An arginine on a β-strand of methylated-DNA--[protein]-cysteine S-methyltransferase, a DNA repair protein from a mine drainage metagenome, sits between acidic side chains from both halves of our starting antibody Fv. Every structure and outcome here comes from prediction, with nothing measured at the bench.

The target, possibly one domain of the full protein: MNHATPNFDTLCFDIMRTPVGPLRLIADDIGLRRICFEHDRHPRAEDGAGRHDAARLAAARTQLQQYFDGVRRDFDLPLHPLGTPFQLQVWNALRGIAHGTTISYAELAARIGNPAARRAVGAANGRNPLPIVVPCHRVIGRDGSLVGFGGGLEVKRTLLALEGNAAFALH

The starting Fv: VH: EVQLQQSGTVLARPGTSVKMSCKASGYTFTKSEMHWVKQRPGQGLEWIGSIIPRIGIANYKQKFKGKAKLTAVTSASTAYMEVNSLTNEDSAVYYCTRWDSITDEEYWGQGTLVTVSA VL: DIQMTQTTSSLSASLGDRVTIGCRASQDSEFIYNWYQQKPDGAVRLLIYYADKLASGVPSRFSGSGSGTHFSLTISNLEQEDIGTYFCHQDGLLTRTFGSGTKLEIK

Predicted structure:
Amino acid sequence: MNHATPNFDTLCFDIMRTPVGPLRLIADDIGLRRICFEHDRHPRAEDGAGRHDAARLAAARTQLQQYFDGVRRDFDLPLHPLGTPFQLQVWNALRGIAHGTTISYAELAARIGNPAARRAVGAANGRNPLPIVVPCHRVIGRDGSLVGFGGGLEVKRTLLALEGNAAFALH
Amino acid sequence: EVQLQQSGTVLARPGTSVKMSCKASGYTFTKSEMHWVKQRPGQGLEWIGSIIPRIGIANYKQKFKGKAKLTAVTSASTAYMEVNSLTNEDSAVYYCTRWDSITDEEYWGQGTLVTVSA
Amino acid sequence: DIQMTQTTSSLSASLGDRVTIGCRASQDSEFIYNWYQQKPDGAVRLLIYYADKLASGVPSRFSGSGSGTHFSLTISNLEQEDIGTYFCHQDGLLTRTFGSGTKLEIK
């Protein structure tokens, strides 16, 4: 009866160099589970697990490279984020935020039908297991402040600049 | 074929600045960041920082913040590094380098020798 | 900061020898460890990436191994062209760090 640790037997990973530092990509049989930054503020147990298998992550690596190259705006990848029902609702709503645009935390809370939940939405946004692909970086404070990001604010600022937001290119 | 061609040897006096160049060819300059590495005589390699040419954002090792300035001119496919307030400790070979994350290949320039002497 | 320690600053070996160069990281990192060769003329090239993968054009007599905080580069059947200095390296946005290097000379 040993259910204290999730089953990592199907996990595969690859690492890619990017303009925001190395990314560790982790997938299972269903889809992409994690994108990890070097200094991730919300690490998970599976982040150090899995077998290195570049072929299993090739589609994710290719699409992320195309994104960083400026030629891809949307991702077409099977995703398997794990979280609470509320977290999954928030992360799913993030997928609707268009490349090169931003919304506020209040607007995200309204989009999930819970306009009173700004703080809980912010917490869920910061714990997104699939940054970039699920665009939590596109949510900012109403005053334009970056507030938070799992990979740190310098990475968030860089991602917004890469998407053509001139307000962040000069930092 | 990817090539990184660096500017020539510099003889400089203490307290002045030097700006060196790294001209890229054989790939789309704006599609990858450029890194810079310092090597003092008889010593090892030391990373300085990187620049993302498409958006002009640079990242620096803490030691080099304010000491080195990285820029890029995309129309010339050229990255630049300026080192200010030169001292004898800045006498080194400086390399530019670029990683291709699709092929996992890495390319290095030939190095620029900077000698600071009174 | 991650420090990469190469305790051996130089090695002398004979042609045909098997040589192993060690490197220790100050912290276990989930990210990439590489090996670089610098020839006597100053030319630098990547030999090994992801701890054990050969870079393009590198002879199969080079191999890398290790995990956690302990890594090694092995050169089997040493050749004259292998003279140079070998650096281990940790690749990260804020922690891109080279080891101090191990100079390889041939007796």

Antibody residues are marked heavy or light and numbered sequentially along each chain; all others are the target's. That arginine is R17, salt-bridged to heavy E106 and light D91. Each design mutates the baseline, the best sequence so far.

The first mutation is light E30R in CDR-L1, where the glutamate only grazes I15 and R24. The design ranks far higher and becomes the baseline. The arginine hydrogen-bonds to R24 through its backbone and rests against G48, while light F31 gains contact with L23 and R24. Removing a negative charge near the target's D47 may help the loop settle.

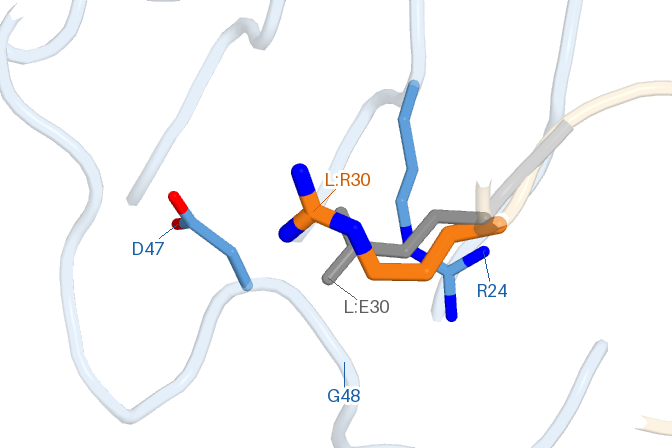
Light E30R near R24, D47 and G48, with the old side chain gray, the new one orange and target residues blue. These views use one predicted model apiece and draw its polar contacts as dashes; a bond that most other predictions lack is treated as absent in the text.

Next come heavy E106M with light F31R, G92S and L93M. Heavy E106 pairs with R17, light F31 lies across P22–R24, F37 and E38, light G92 brushes P22 and E38, and light L93 covers V20 and G21. The predicted effect is strongly negative, and no reliable pose emerges. Losing the salt bridge or the aromatic ring could each be responsible.

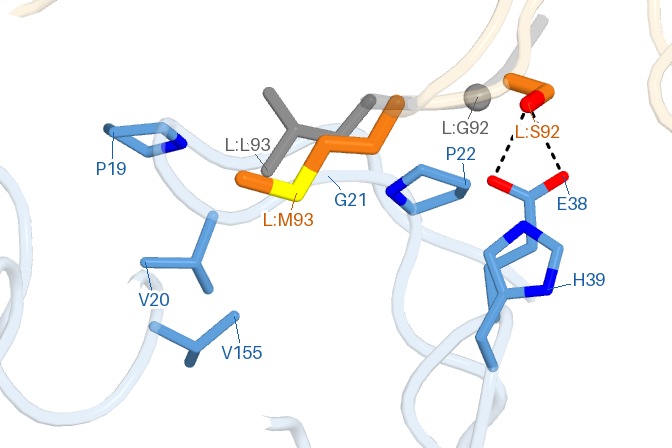
Light L93M and G92S beside P19–P22, E38 and H39.

Another design combines light F31R and L93G with heavy S101D and D104N, whose original residues hydrogen-bond to Q65 and R61 and form a salt bridge with R61, respectively. It ranks far lower, again without a dependable pose. Light F31R is common to both designs, though neither isolates it.

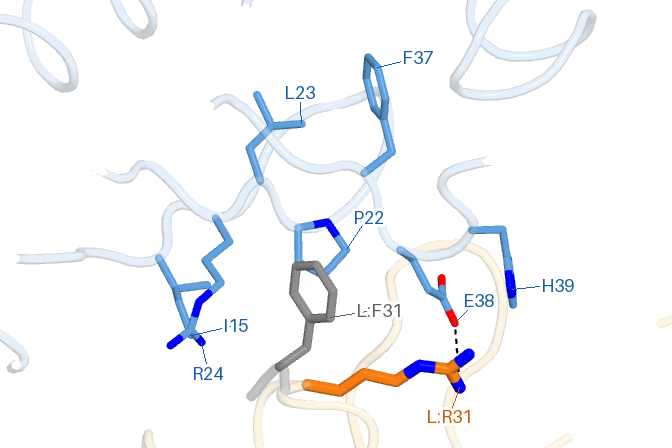
Light F31R with P22, L23, R24, F37 and E38.

Heavy E33W and light L93W replace a glutamate that skims T18 and P19 and the leucine over V20 and G21. With them come heavy E105V and light S29V, at positions with no lasting target contact. The predicted effect is positive, and all four carry forward. Heavy W33 lies against R17–P19, and light W93 spans P19–G21 and reaches V155. Broad rings plausibly suit this loop of mostly small residues, but the credit belongs to the set.

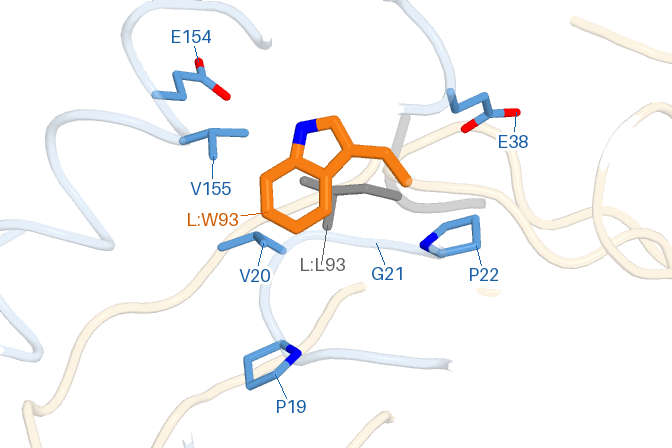
Light L93W beside P19, V20, G21 and V155.

Heavy K31N changes a residue resting on D69, and light G92E adds a side chain where glycine scarcely meets P22 and E38. This pair ranks lower. Heavy N31 still touches D69. Light E92 hydrogen-bonds to H39 but brings its negative charge close to E38, and light W93 loses its backbone hydrogen bond to E38. Repulsion may contribute, as may giving up a lysine beside an aspartate.

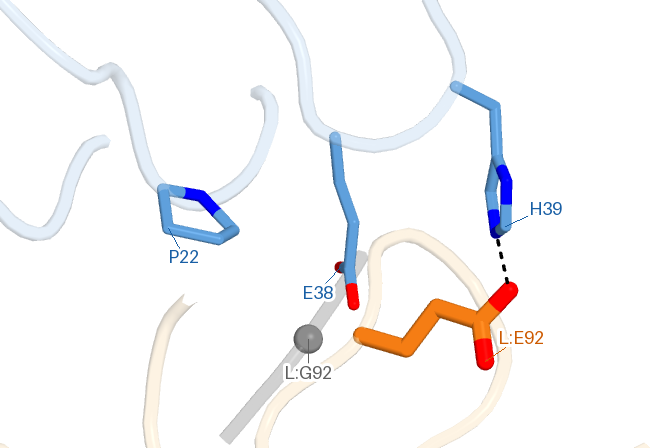
Light G92E with P22, E38 and H39.

Heavy I55G removes a side chain lying on A161 and L162, while light R96E reverses a positive charge near R17. The design ranks higher, so both join the baseline. Heavy G55 just brushes A169, but heavy I52 now reaches L162 and heavy I57 reaches A161. Light E96 makes no persistent contact. Relieving repulsion with R17 is a likely benefit, though CDR-H2's repacking could matter too.

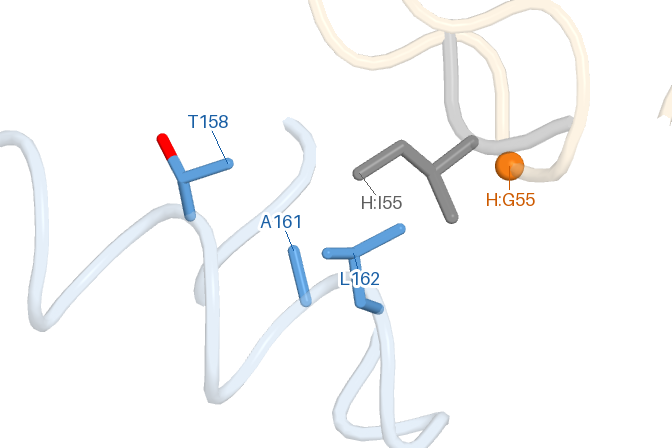
Heavy I55G near T158, A161 and L162.

Heavy W99H shrinks the CDR-H3 ring that leans on R17. The predicted effect is neutral, and the baseline stays. Histidine hydrogen-bonds to R17, while the salt bridge from heavy D104 to R61 disappears. Polar contact may be able to stand in for packing here.

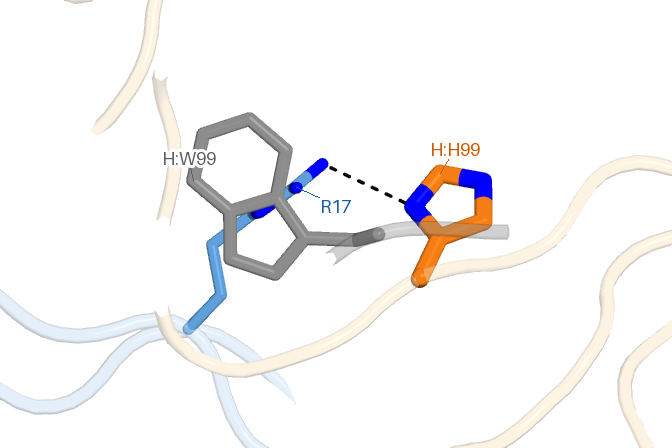
Heavy W99H next to R17.

Light F31R now appears alone, replacing a ring nestled among I15, P22, R24, C36, F37 and E38. It ranks far lower. The arginine finds no stable contact, and hydrogen bonds from light R30 and W93 to the target backbone vanish. A flexible, charged side chain seems a poor match for this largely nonpolar patch beside R24, which could also explain the earlier designs containing it.

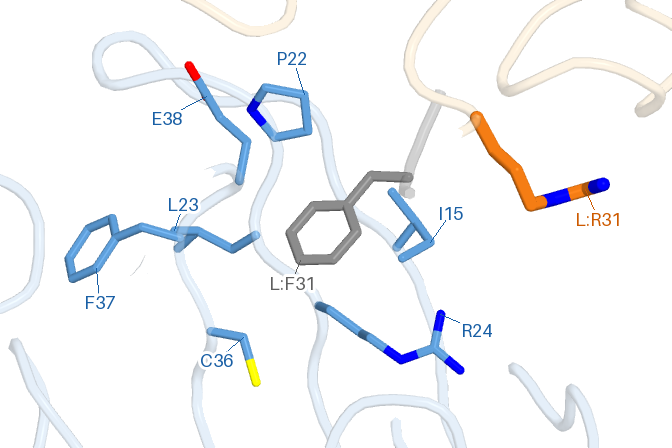
Light F31R among I15, P22, R24, C36, F37 and E38.

Light F31Y adds a hydroxyl to that ring, alongside heavy I52P, I57V and A58L. Heavy I52 touches P19 and L162, heavy I57 touches A161 and L162, and heavy A58 grazes R157. The predicted effect is strongly negative, with no trustworthy pose. Proline might distort CDR-H2, but tyrosine's part cannot be separated out.

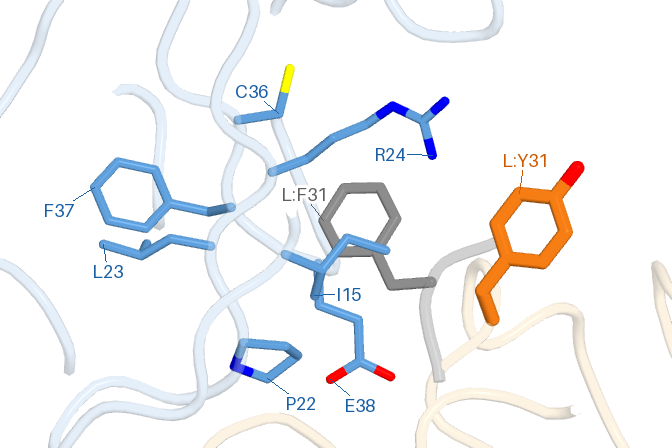
Light F31Y with I15, P22, R24, C36 and F37.

Light F31W enlarges the same ring, paired with light G92N at the glycine bordering E38. The result ranks lower. Tryptophan keeps I15 and R24 but loses P22 and C36–E38, suggesting that it fits less snugly than phenylalanine. Light N92 touches E38 and hydrogen-bonds to H39, and light R30 gains a salt bridge to E38, without making up the difference.

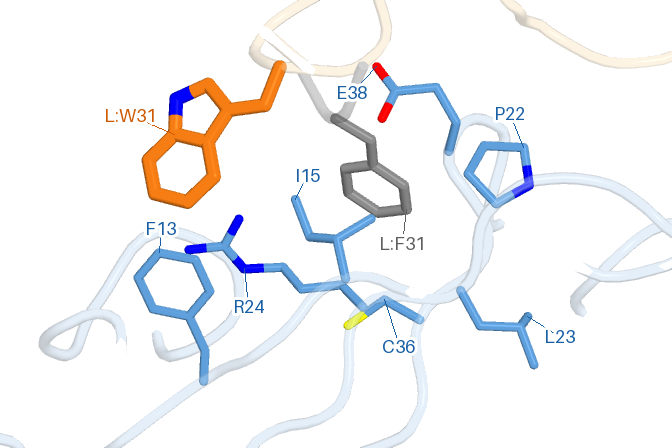
Light F31W near I15, P22, R24 and C36.

Light G92Y, by itself, puts a large ring where glycine barely reaches E38. This design ranks far lower and yields no credible pose. Serine, glutamate and asparagine also appeared here only in lower-ranking designs, albeit with other mutations. Perhaps CDR-L3 needs glycine's small size or backbone freedom.

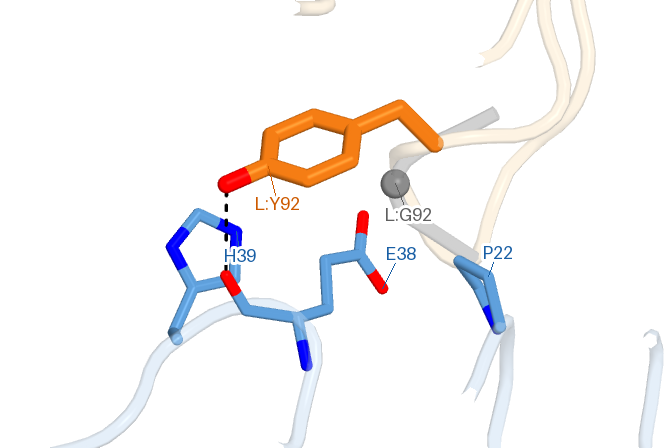
Light G92Y beside P22, E38 and H39.

Heavy S101Y replaces the serine that hydrogen-bonds to Q65. The ranking is essentially unchanged, and serine stays. Tyrosine packs against Q65 instead, and the bridge from heavy D104 to R61 again drops out. This edge of the site appears tolerant.

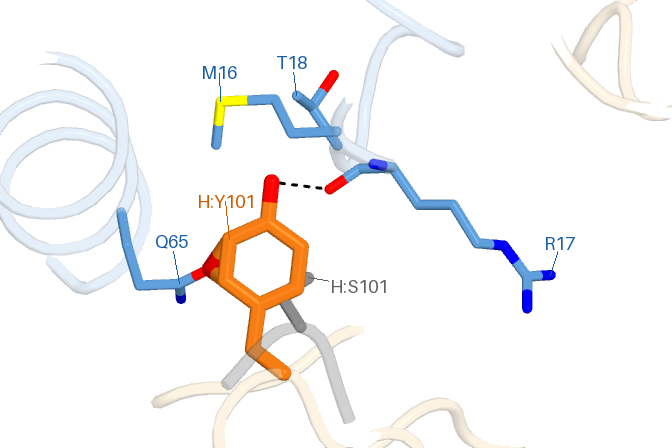
Heavy S101Y near M16, R17, T18 and Q65.

Heavy I52K places a charge where isoleucine meets P19 and L162, and light L94G deletes a side chain resting on E154. The predicted effect is sharply negative, leaving no reliable pose. Lysine probably suits those nonpolar neighbors poorly, though the lost leucine may also count.

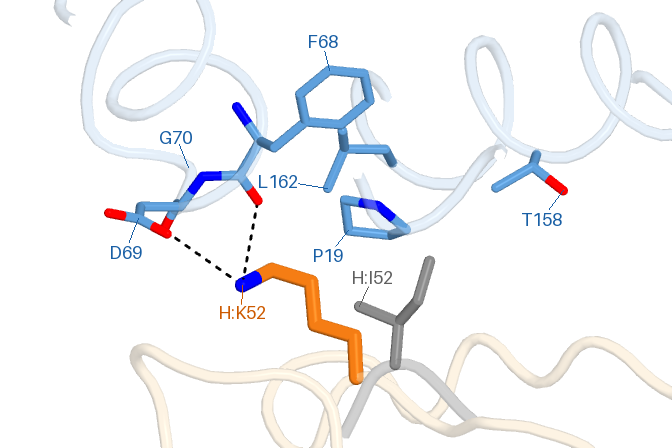
Heavy I52K with P19, F68, T158 and L162.

Heavy K31S, R54E and N59V come with light G92S. Heavy K31 touches D69, heavy R54 hydrogen-bonds to the backbones of F68 and L162, heavy N59 bonds to R157 and T158, and light G92 skims E38. The design ranks far lower, and its pose is uncertain. Glutamate cannot donate hydrogen bonds to backbone carbonyls as arginine does, which is one possible cause among several.

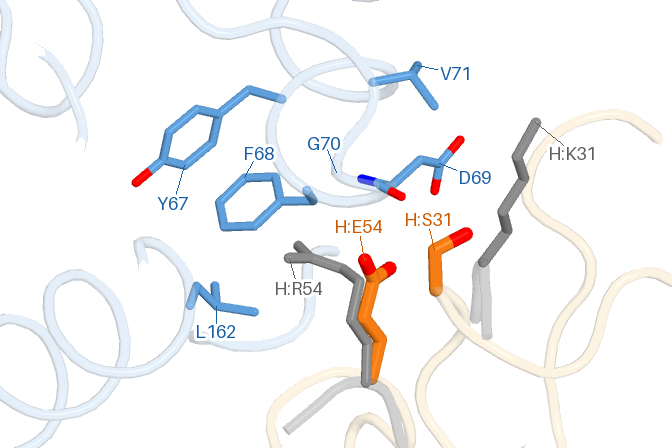
Heavy R54E and K31S, laid onto the baseline's pose, near F68, D69, G70 and L162.

The best design carries heavy E33W, I55G and E105V with light S29V, E30R, L93W and R96E. It ranks far higher than the start, with a confidently predicted interface.

Its sequence: VH: EVQLQQSGTVLARPGTSVKMSCKASGYTFTKSWMHWVKQRPGQGLEWIGSIIPRGGIANYKQKFKGKAKLTAVTSASTAYMEVNSLTNEDSAVYYCTRWDSITDVEYWGQGTLVTVSA VL: DIQMTQTTSSLSASLGDRVTIGCRASQDVRFIYNWYQQKPDGAVRLLIYYADKLASGVPSRFSGSGSGTHFSLTISNLEQEDIGTYFCHQDGWLTETFGSGTKLEIK

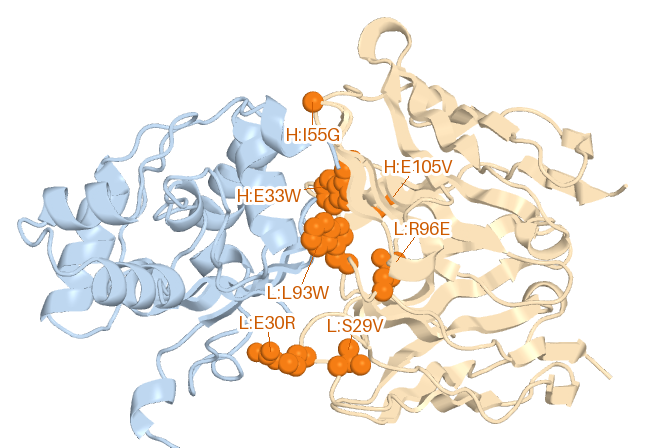
The final complex, with the target pale blue, the antibody pale orange and mutated side chains as orange spheres.

The predictions favor phenylalanine at light 31, on the patch around I15, P22 and C36, with arginine rather than glutamate at light 30. They favor acidic partners for R17 at heavy 106 and light 91 and, judging from grouped mutations, no positive charge at light 96 and tryptophans at heavy 33 and light 93 over the T18–G21 loop. Along the helix bearing L162, the best design keeps isoleucines at heavy 52 and 57 and hydrogen-bond donors at heavy 54 and 59, although none was tested alone. Heavy 99 and 101 allow some variety, and the R61 salt bridge looks dispensable. The clearest things to avoid are arginine at light 31 and a bulky side chain in place of glycine at light 92.